Mutating a minibinder against a Pediococcus argentinicus nucleotidyltransferase

The starting design was a helical minibinder of 67 residues, modelled against a nucleotidyltransferase family protein from Pediococcus argentinicus. All structures and effects on binding described here were computed, not measured.

Target sequence: MKYLNDLKKIISDNEELMKALRVVKKADLKQGCIAAGAIRNLVWSQLMQQEIPGLHDVDVVFFDPSKTYSDNKKIQDALKLEYSALNWEVKNEFYMNTHNNKETPKFKSVEDAIAHFTETATAVGAYLDDDNQLEIIAPYGLDDLFELKLRPTPYFENDQSVFIKRVESKEWTNKWSQLKLIYN

Starting design: SIKDMTIEEMAALLKSFLGGDDKAAMKEVRDEVFGLLTADQIEELFSYFTKEELKELQALQMIGDSN

Modelled complex:
């Protein structure tokens, strides 16, 4: 995977994110990982030589059919006790399936759920394995993230208005002026 | 009162937030609705949404999404 070692270095050099990864590992979530904005924003800030923002919003995703939806709040509260400075958002992707039963199958894994995020640069996850080694989930690879491309995932490629509205509401091109919008 | 709604009525409630800007209120309603339902009932709930509406929920960070 191109850029894999670059991403691992950027993450491992970040003390706040590494601490958050250790907290998530301790929670022992099935396929648990930190995903999306916490990783994407760090990479964009690093590549554009901007001041690295303090870690604040952390999305934690996992996939466990044996848990209830209400367990998300309990897990989130437990993470908050371990690292109270962060705004933890915990989602069991088993319950977050965007497919109806008539047209598409359910999510089968956290990687499958990540593949349905809105942008390829957002469709990334990281976790510490049983040996405390940093592992990356990137169903579309890391090329768009590291090449500063804002591209909808295949799930959103025919829904340009949704994609454009999200980019505008986040003000990403104002915050990171070298981003390139890729859609058609 | 949400506990007394049918799944169709719960879907209509969530849809009423589409096009608005009160994400905090929408997240609270989502968590109450999903907390009352089994996984199979959440699948039935999503059957009341068009594909476009489900993608809008995802872009608003209600399902499958992140910051």
């Amino acid at each position: 995977m191109k850029y894999l070692n670059d991403l691992k270095k950027i993450i491992s050099d970040n003390e706040e994110l590494m601490k958050a990864l250790r907290v998530v590992k301790k929670a022992d979530l099935k396929q648990g990982c930190i995903a999306a904005g916490a990783i994407r924003n760090l990479v964009w800030s690093q590549l554009m030589q901007q001041e690295i923002p303090g870690l604040h919003d952390v999305d934690v995703v996992f996939f466990d059919p044996s848990k209830t939806y209400s367990d998300n709040k309990k897990i989130q509260d437990a993470l908050k006790l371990e690292y109270s400075a962060l705004n933890w958002e915990v989602k069991n992707e088993f319950y977050m399936n965007t497919h109806n039963n008539k047209e598409t199958p359910k999510f089968k894994s956290v990687e499958d759920a990540i593949a349905h995020f809105t942008e390829t640069a957002t469709a990334v996850g990281a976790y510490l394995d049983d040996d405390n080694q940093l592992e990356i989930i990137a169903p579309y690879g890391l090329d768009d993230l590291f090449e500063l491309k804002l591209r909808p995932t295949p799930y959103f490629e025919n829904d340009q208005s949704v994609f454009i509205k999200r980019v505008e509401s986040k003000e990403w091109t104002n915050k990171w002026s070298q981003l390139k919008l890729i859609y058609n | 009162s949400i506990k007394d709604m049918t799944i169709e009525e719960m879907a209509a409630l969530l849809k009423s937030f589409l096009g608005g800007d009160d994400k905090a209120a929408m997240k609270e309603v989502r968590d109450e609705v999903f907390g009352l339902l089994t996984a199979d009932q959440i699948e039935e709930l999503f059957s009341y949404f068009t594909k476009e509406e489900l993608k809008e929920l995802q872009a608003l960070q209600m399902i499958g999404d992140s910051n």

Binder helix 2 lay against target Tyr69, with a salt bridge to Glu89. Helix 3 rested on target Phe94, Tyr95 and Asn97, and its Asp40 and Glu43 paired with target Lys106. Helix 4 met target Tyr155, Phe156 and Asp159, while the binder's C-terminal loop reached target Arg40, Asp59 and Arg166. This was the initial working design, and each mutant was made from, and compared with, the working design of the moment.

G35H, in helix 2, ranked worse. Binder Gly35 had only grazed target Tyr69 and Ser70. The mutant could not be placed with confidence, so the structural cause remained uncertain.

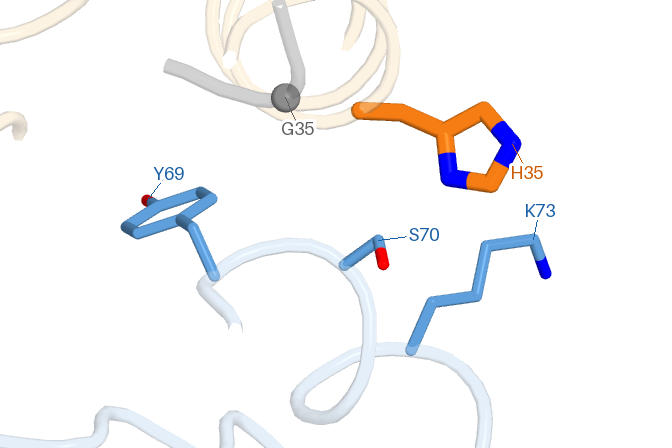
G35H near target Tyr69, Ser70 and Lys73, with the old residue in gray, the new one in orange and target residues in blue. The close-ups each come from a single predicted structure, whose polar contacts are dashed; the description keeps to bonds found in a majority of the models.

E43Y, in helix 3, was predicted to bind more weakly. The glutamate's salt bridge to target Lys106 gave way to tyrosine packing against Asn100 and Lys106 and a hydrogen bond to the Phe94 backbone. A bulky ring may have been a poor match for this polar target loop.

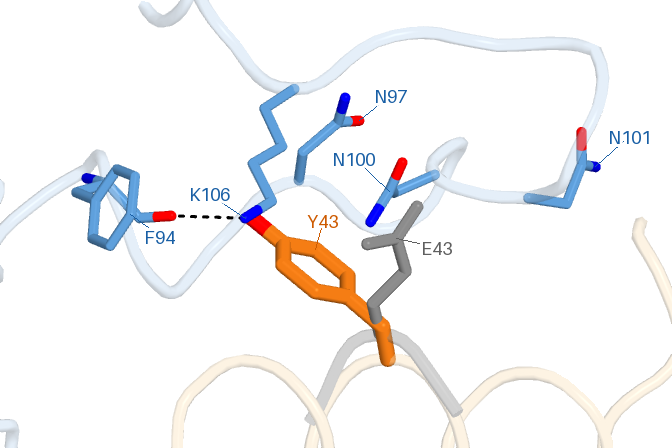
E43Y with target Phe94, Asn100 and Lys106.

Q61Y, in helix 4, ranked better and became the working design. The glutamine had hardly reached target Lys91, Arg166 and Lys170, whereas the tyrosine lay against Met96. The binder shifted: its Arg30 paired with target Glu89, and its Phe46 and Leu54 settled on target Thr98, though its Ala39 left target Tyr95. Aromatic rings pack well with methionine, but the predicted gain may also have come from the new seating.

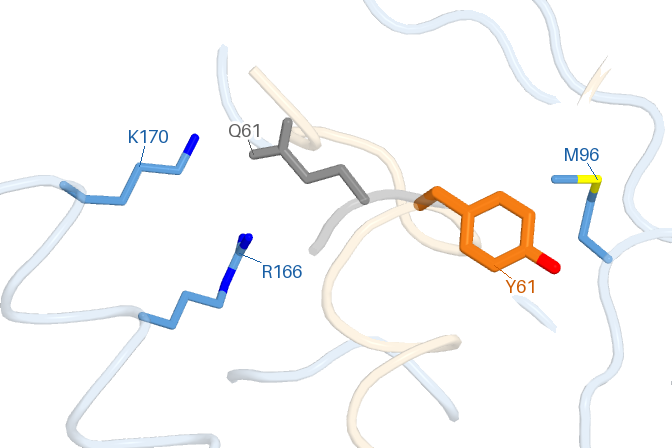
Q61Y with target Met96, Arg166 and Lys170.

D40Y, in helix 3, gave a large predicted loss. Binder Asp40 no longer had a stable target contact in the working design, and tyrosine found none either. Elsewhere, binder Arg30 lost its hydrogen bond to target Tyr69 and binder Leu54 left target Asn100. The local contacts did not explain so large an effect.

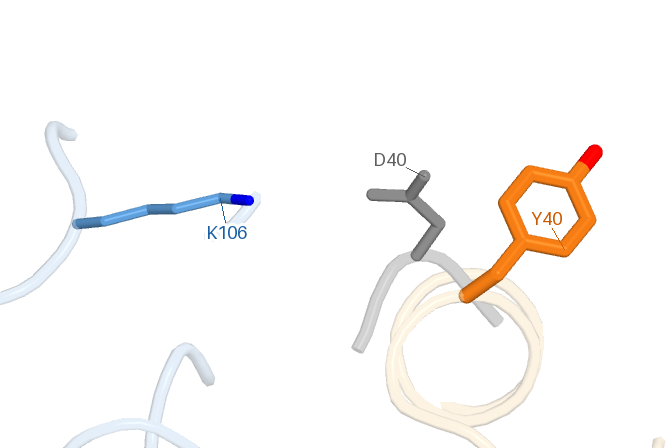
D40Y with target Lys106.

K55F, in helix 4, was predicted to bind worse. Phenylalanine kept the packing against target Phe156 and Asp159 and reached Val162, but gave up the lysine's salt bridge to Asp159 and hydrogen bond to the Tyr155 backbone. This patch appeared to prefer a side chain that both packs and carries a positive tip.

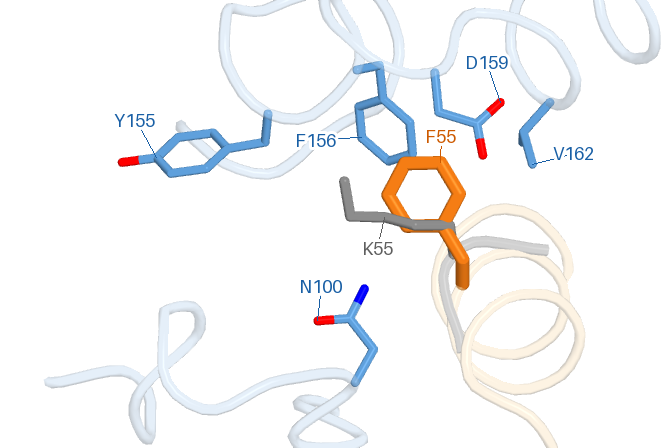
K55F with target Tyr155, Phe156, Asp159 and Val162.

E43S left predicted binding about the same and was not kept. Serine exchanged the salt bridge to target Lys106 for a hydrogen bond to the Asn100 backbone. The charge pair thus seemed replaceable, suggesting that tyrosine's difficulty here had involved size or shape.

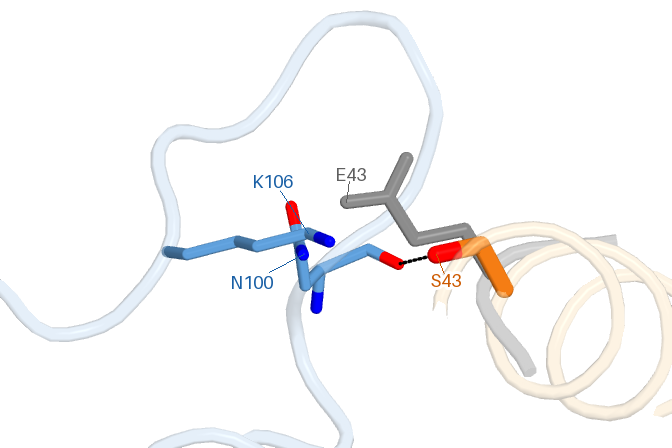
E43S with target Asn100 and Lys106.

Q58P, in helix 4, ranked far worse. The glutamine had hydrogen-bonded to target Thr98 and Tyr155 and rested against Phe156, while proline held no lasting contact. The binder moved, taking its Phe46 off target Thr98. Proline cannot donate hydrogen bonds and may also have distorted the helix.

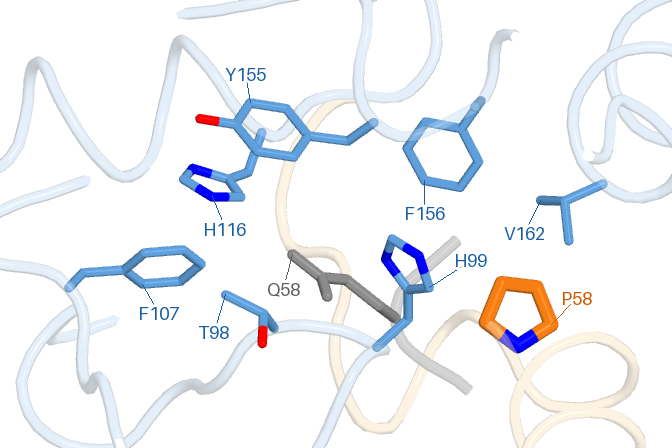
Q58P with target Thr98, Tyr155 and Phe156.

M62V, also in helix 4, brought a predicted loss. Valine touched target Met96, as methionine had, and added Thr98. However, binder Ala59 left target Phe156, and binder Asp65 lost a salt bridge to target Lys170. A short, beta-branched residue may have suited the helix and its seating less well than flexible methionine.

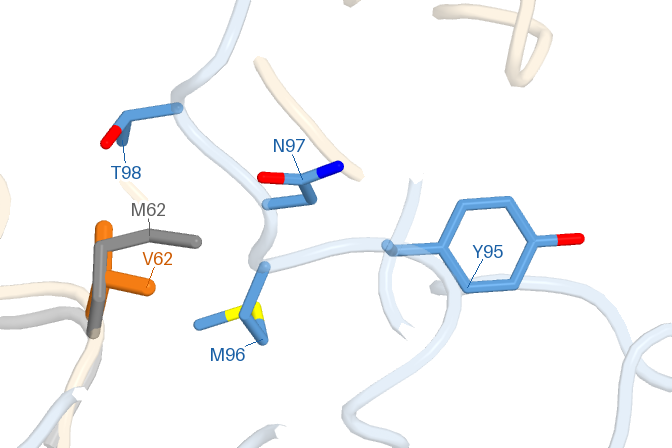
M62V with target Met96 and Thr98.

With F34L, in helix 2, the design was predicted to bind more tightly, and the mutation was carried forward alongside Q61Y. Both side chains lay against target Tyr69. Meanwhile, binder Glu43 traded its salt bridge to target Lys106 for packing and a hydrogen bond with His99. The smaller leucine perhaps let the helices settle more comfortably, though its own contacts showed no clear cause.

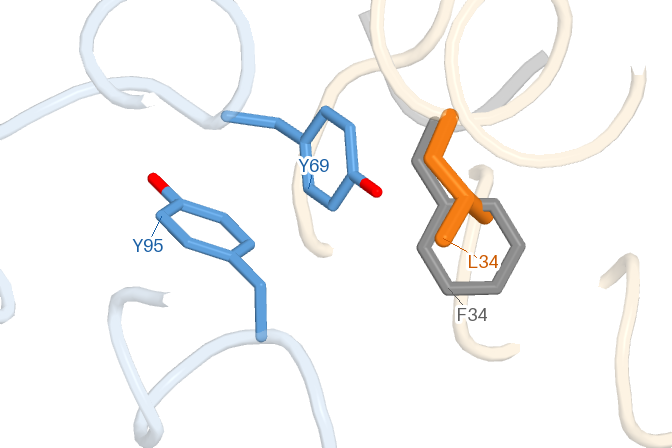
F34L with target Tyr69 and Tyr95.

I63Q, in the C-terminal loop, produced a predicted gain and joined the working design. Isoleucine had simply leaned on target Phe117. Glutamine kept that contact, packed against Thr118 and hydrogen-bonded to both its side chain and its backbone. The amide probably helped by satisfying polar groups that a hydrocarbon could not.

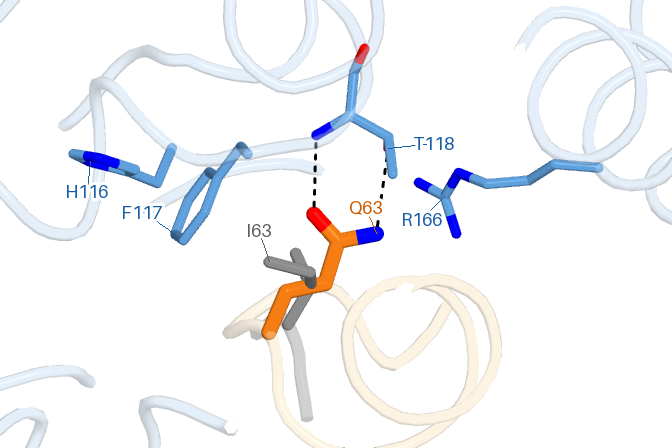
I63Q with target Phe117 and Thr118.

Y61D was predicted to bind far more weakly. By now binder Tyr61 only brushed target Lys91. Aspartate packed against that lysine but also sat close to the negative target Glu89. The binder shifted, losing hydrogen bonds to target Tyr69 and Thr98, so charge repulsion and altered seating were both plausible causes.

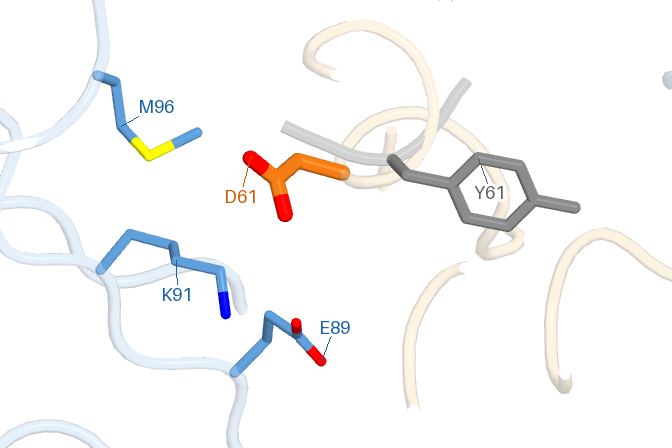
Y61D with target Glu89, Lys91 and Met96.

G35F ranked far worse. In the working design, the backbone of binder Gly35 hydrogen-bonded to target Ser70. Phenylalanine replaced that bond with packing on target Tyr69 and Ser70, and binder Ser66 lost its hydrogen bonds to target Asp59. Together with G35H, this suggested that helix 2 passed too close to the target to accommodate a ring easily.

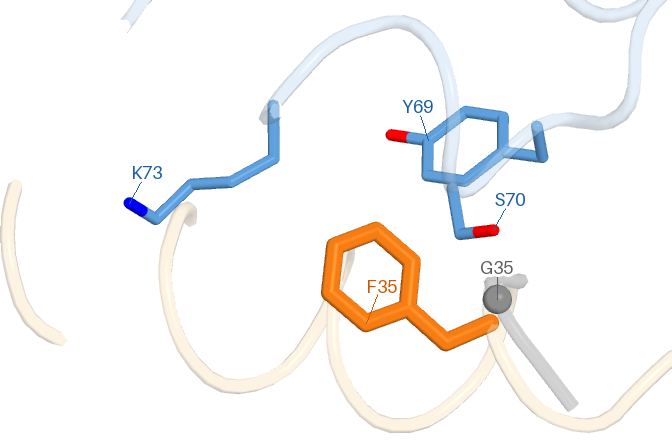
G35F with target Tyr69, Ser70 and Lys73.

D65K, in the C-terminal loop, caused a large predicted loss. The aspartate had nestled against target Ala36 and Thr122, hydrogen-bonded to the Gly37 backbone and paired with Arg40 and Arg166, despite the nearby acids Asp59 and Glu119. Lysine merely skimmed target Asp59. A long, positive side chain was probably unwelcome beside the arginines.

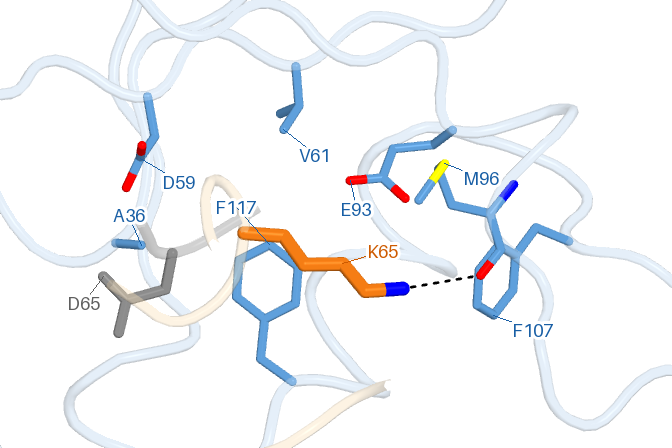
D65K with target Ala36, Asp59 and Phe117.

D65S, at the same position, was predicted to bind worse. Serine lacked the aspartate's salt bridges, instead touching target Phe117 and hydrogen-bonding to Arg166 through both side chain and backbone. Binder Gln63 lost its packing on target Thr118, and binder Ser66 a backbone bond to target Asp59, so rearrangement of the loop may have contributed.

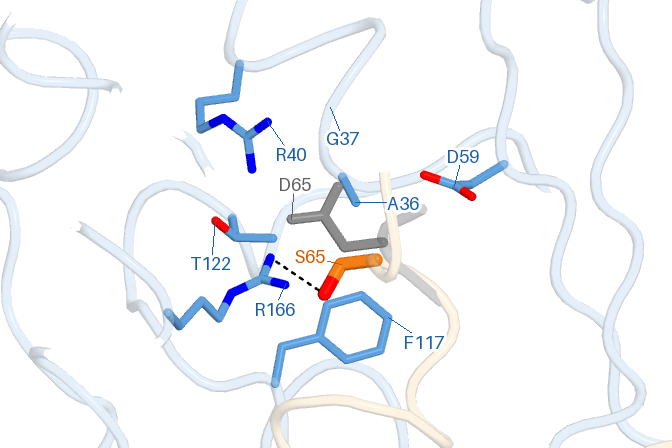
D65S with target Arg40, Phe117 and Arg166.

F46R, in helix 3, ranked worse. The phenylalanine had covered target Thr98 and His99, whereas arginine lay along Asn97 and Thr98 and hydrogen-bonded to the backbones of Tyr95 and Asn97. Binder Ala39 and Glu43 also lost their packing on target Phe94 and His99, respectively. The new polar contacts apparently did not repay the lost fit.

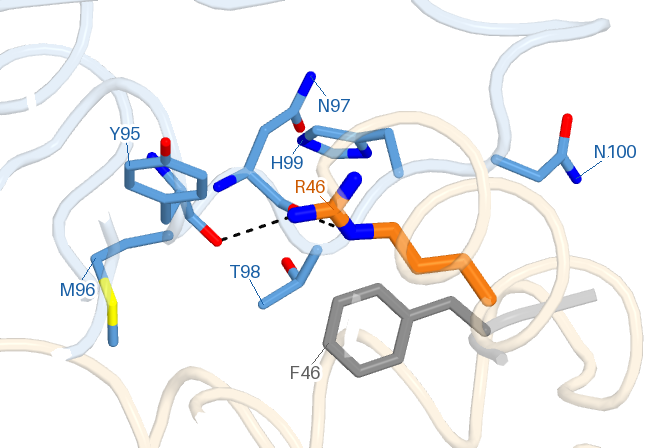
F46R with target Tyr95, Asn97, Thr98 and His99.

For Q58D, the prediction was much weaker binding. The glutamine had been hydrogen-bonding to the backbones of target Met96 and Thr98 and to the Thr98 side chain, while packing against Asn97, Thr98 and Phe156. Aspartate kept only the Thr98 packing. As with proline, the likely shortcomings were less reach and no side-chain hydrogen-bond donor.

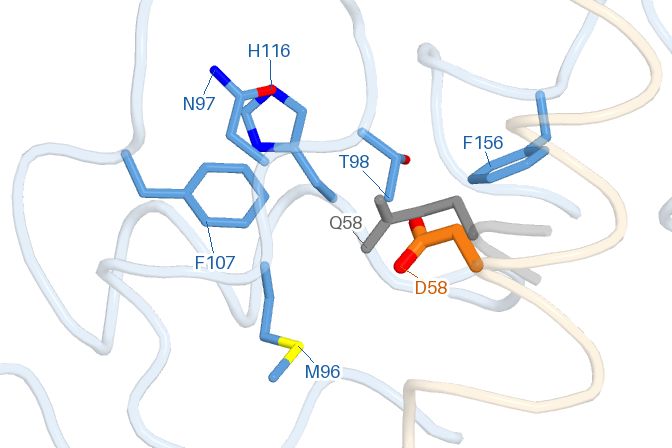
Q58D with target Met96, Asn97, Thr98 and Phe156.

D65A ranked level with the working design, which kept its aspartate. Alanine gave up the salt bridges, touched target Phe117 and bonded to Arg166 through its own backbone. Binder Ser66 switched its hydrogen bonds from target Asp59 to Glu89 and Lys91, and binder Asn67 reached target Arg40, perhaps in compensation. Negative charge was therefore not essential here, and its removal alone could not explain the serine result.

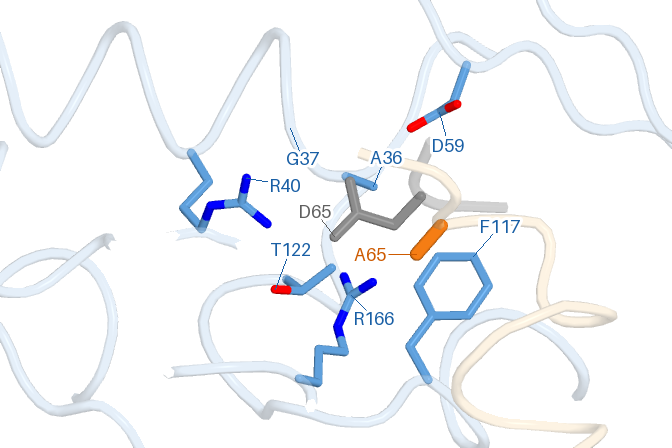
D65A with target Arg40, Asp59, Phe117 and Arg166.

A39N, in helix 3, led to a predicted loss. Asparagine retained alanine's contact with target Phe94 and added a hydrogen bond to the Lys67 backbone. Yet binder Lys27 lost its salt bridge to target Glu89, and binder Leu54 and Leu57 lost contacts with target Thr98. Fitting the larger residue may have disturbed other parts of the interface.

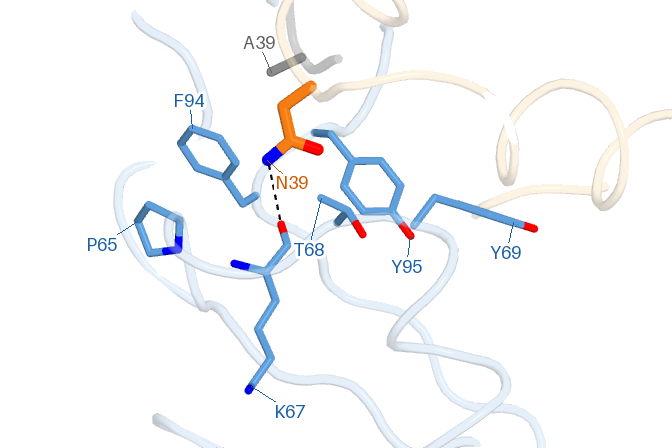
A39N with target Lys67 and Phe94.

The best design overall was F34L/Q61Y/I63Q. It ranked far better than the start, and its interface was predicted with confidence.

Final design: SIKDMTIEEMAALLKSFLGGDDKAAMKEVRDEVLGLLTADQIEELFSYFTKEELKELQALYMQGDSN

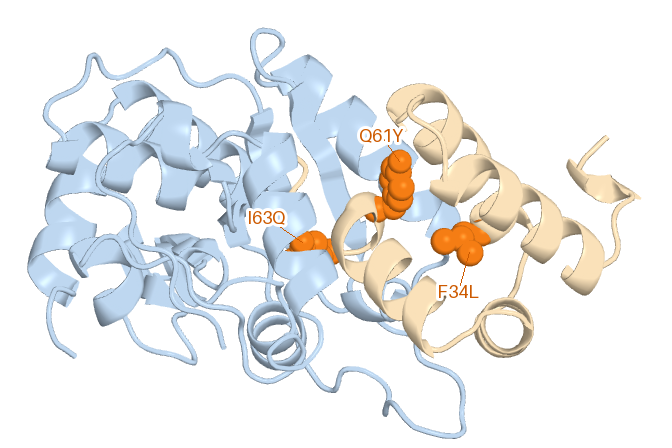
The whole final complex, with the target in pale blue, the binder in pale orange and the side chains of F34L/Q61Y/I63Q as orange spheres.

Against this target, the predictions favored side chains that combined packing with well-placed polar groups. Binder Gln58 supplied a long amide to the target loop from Met96 to Thr98, binder Gln63 did the same at target Thr118, and binder Lys55 brought a positive charge to target Asp159. Hydrophobic support came from binder Leu34 on target Tyr69, binder Phe46 on target Thr98 and His99, and binder Met62 on target Met96. Tyrosine was preferred at binder position 61, although it ended with little direct contact.

The predictions also favored keeping binder Gly35 and Ala39 small and, for unclear reasons, keeping Asp40 over tyrosine. Serine at binder position 43 and alanine at 65 were tolerated. The binder changes they argued against included rings at 35, 43 and 55, arginine at 46, proline or aspartate at 58, aspartate at 61, valine at 62, and serine or especially lysine at 65.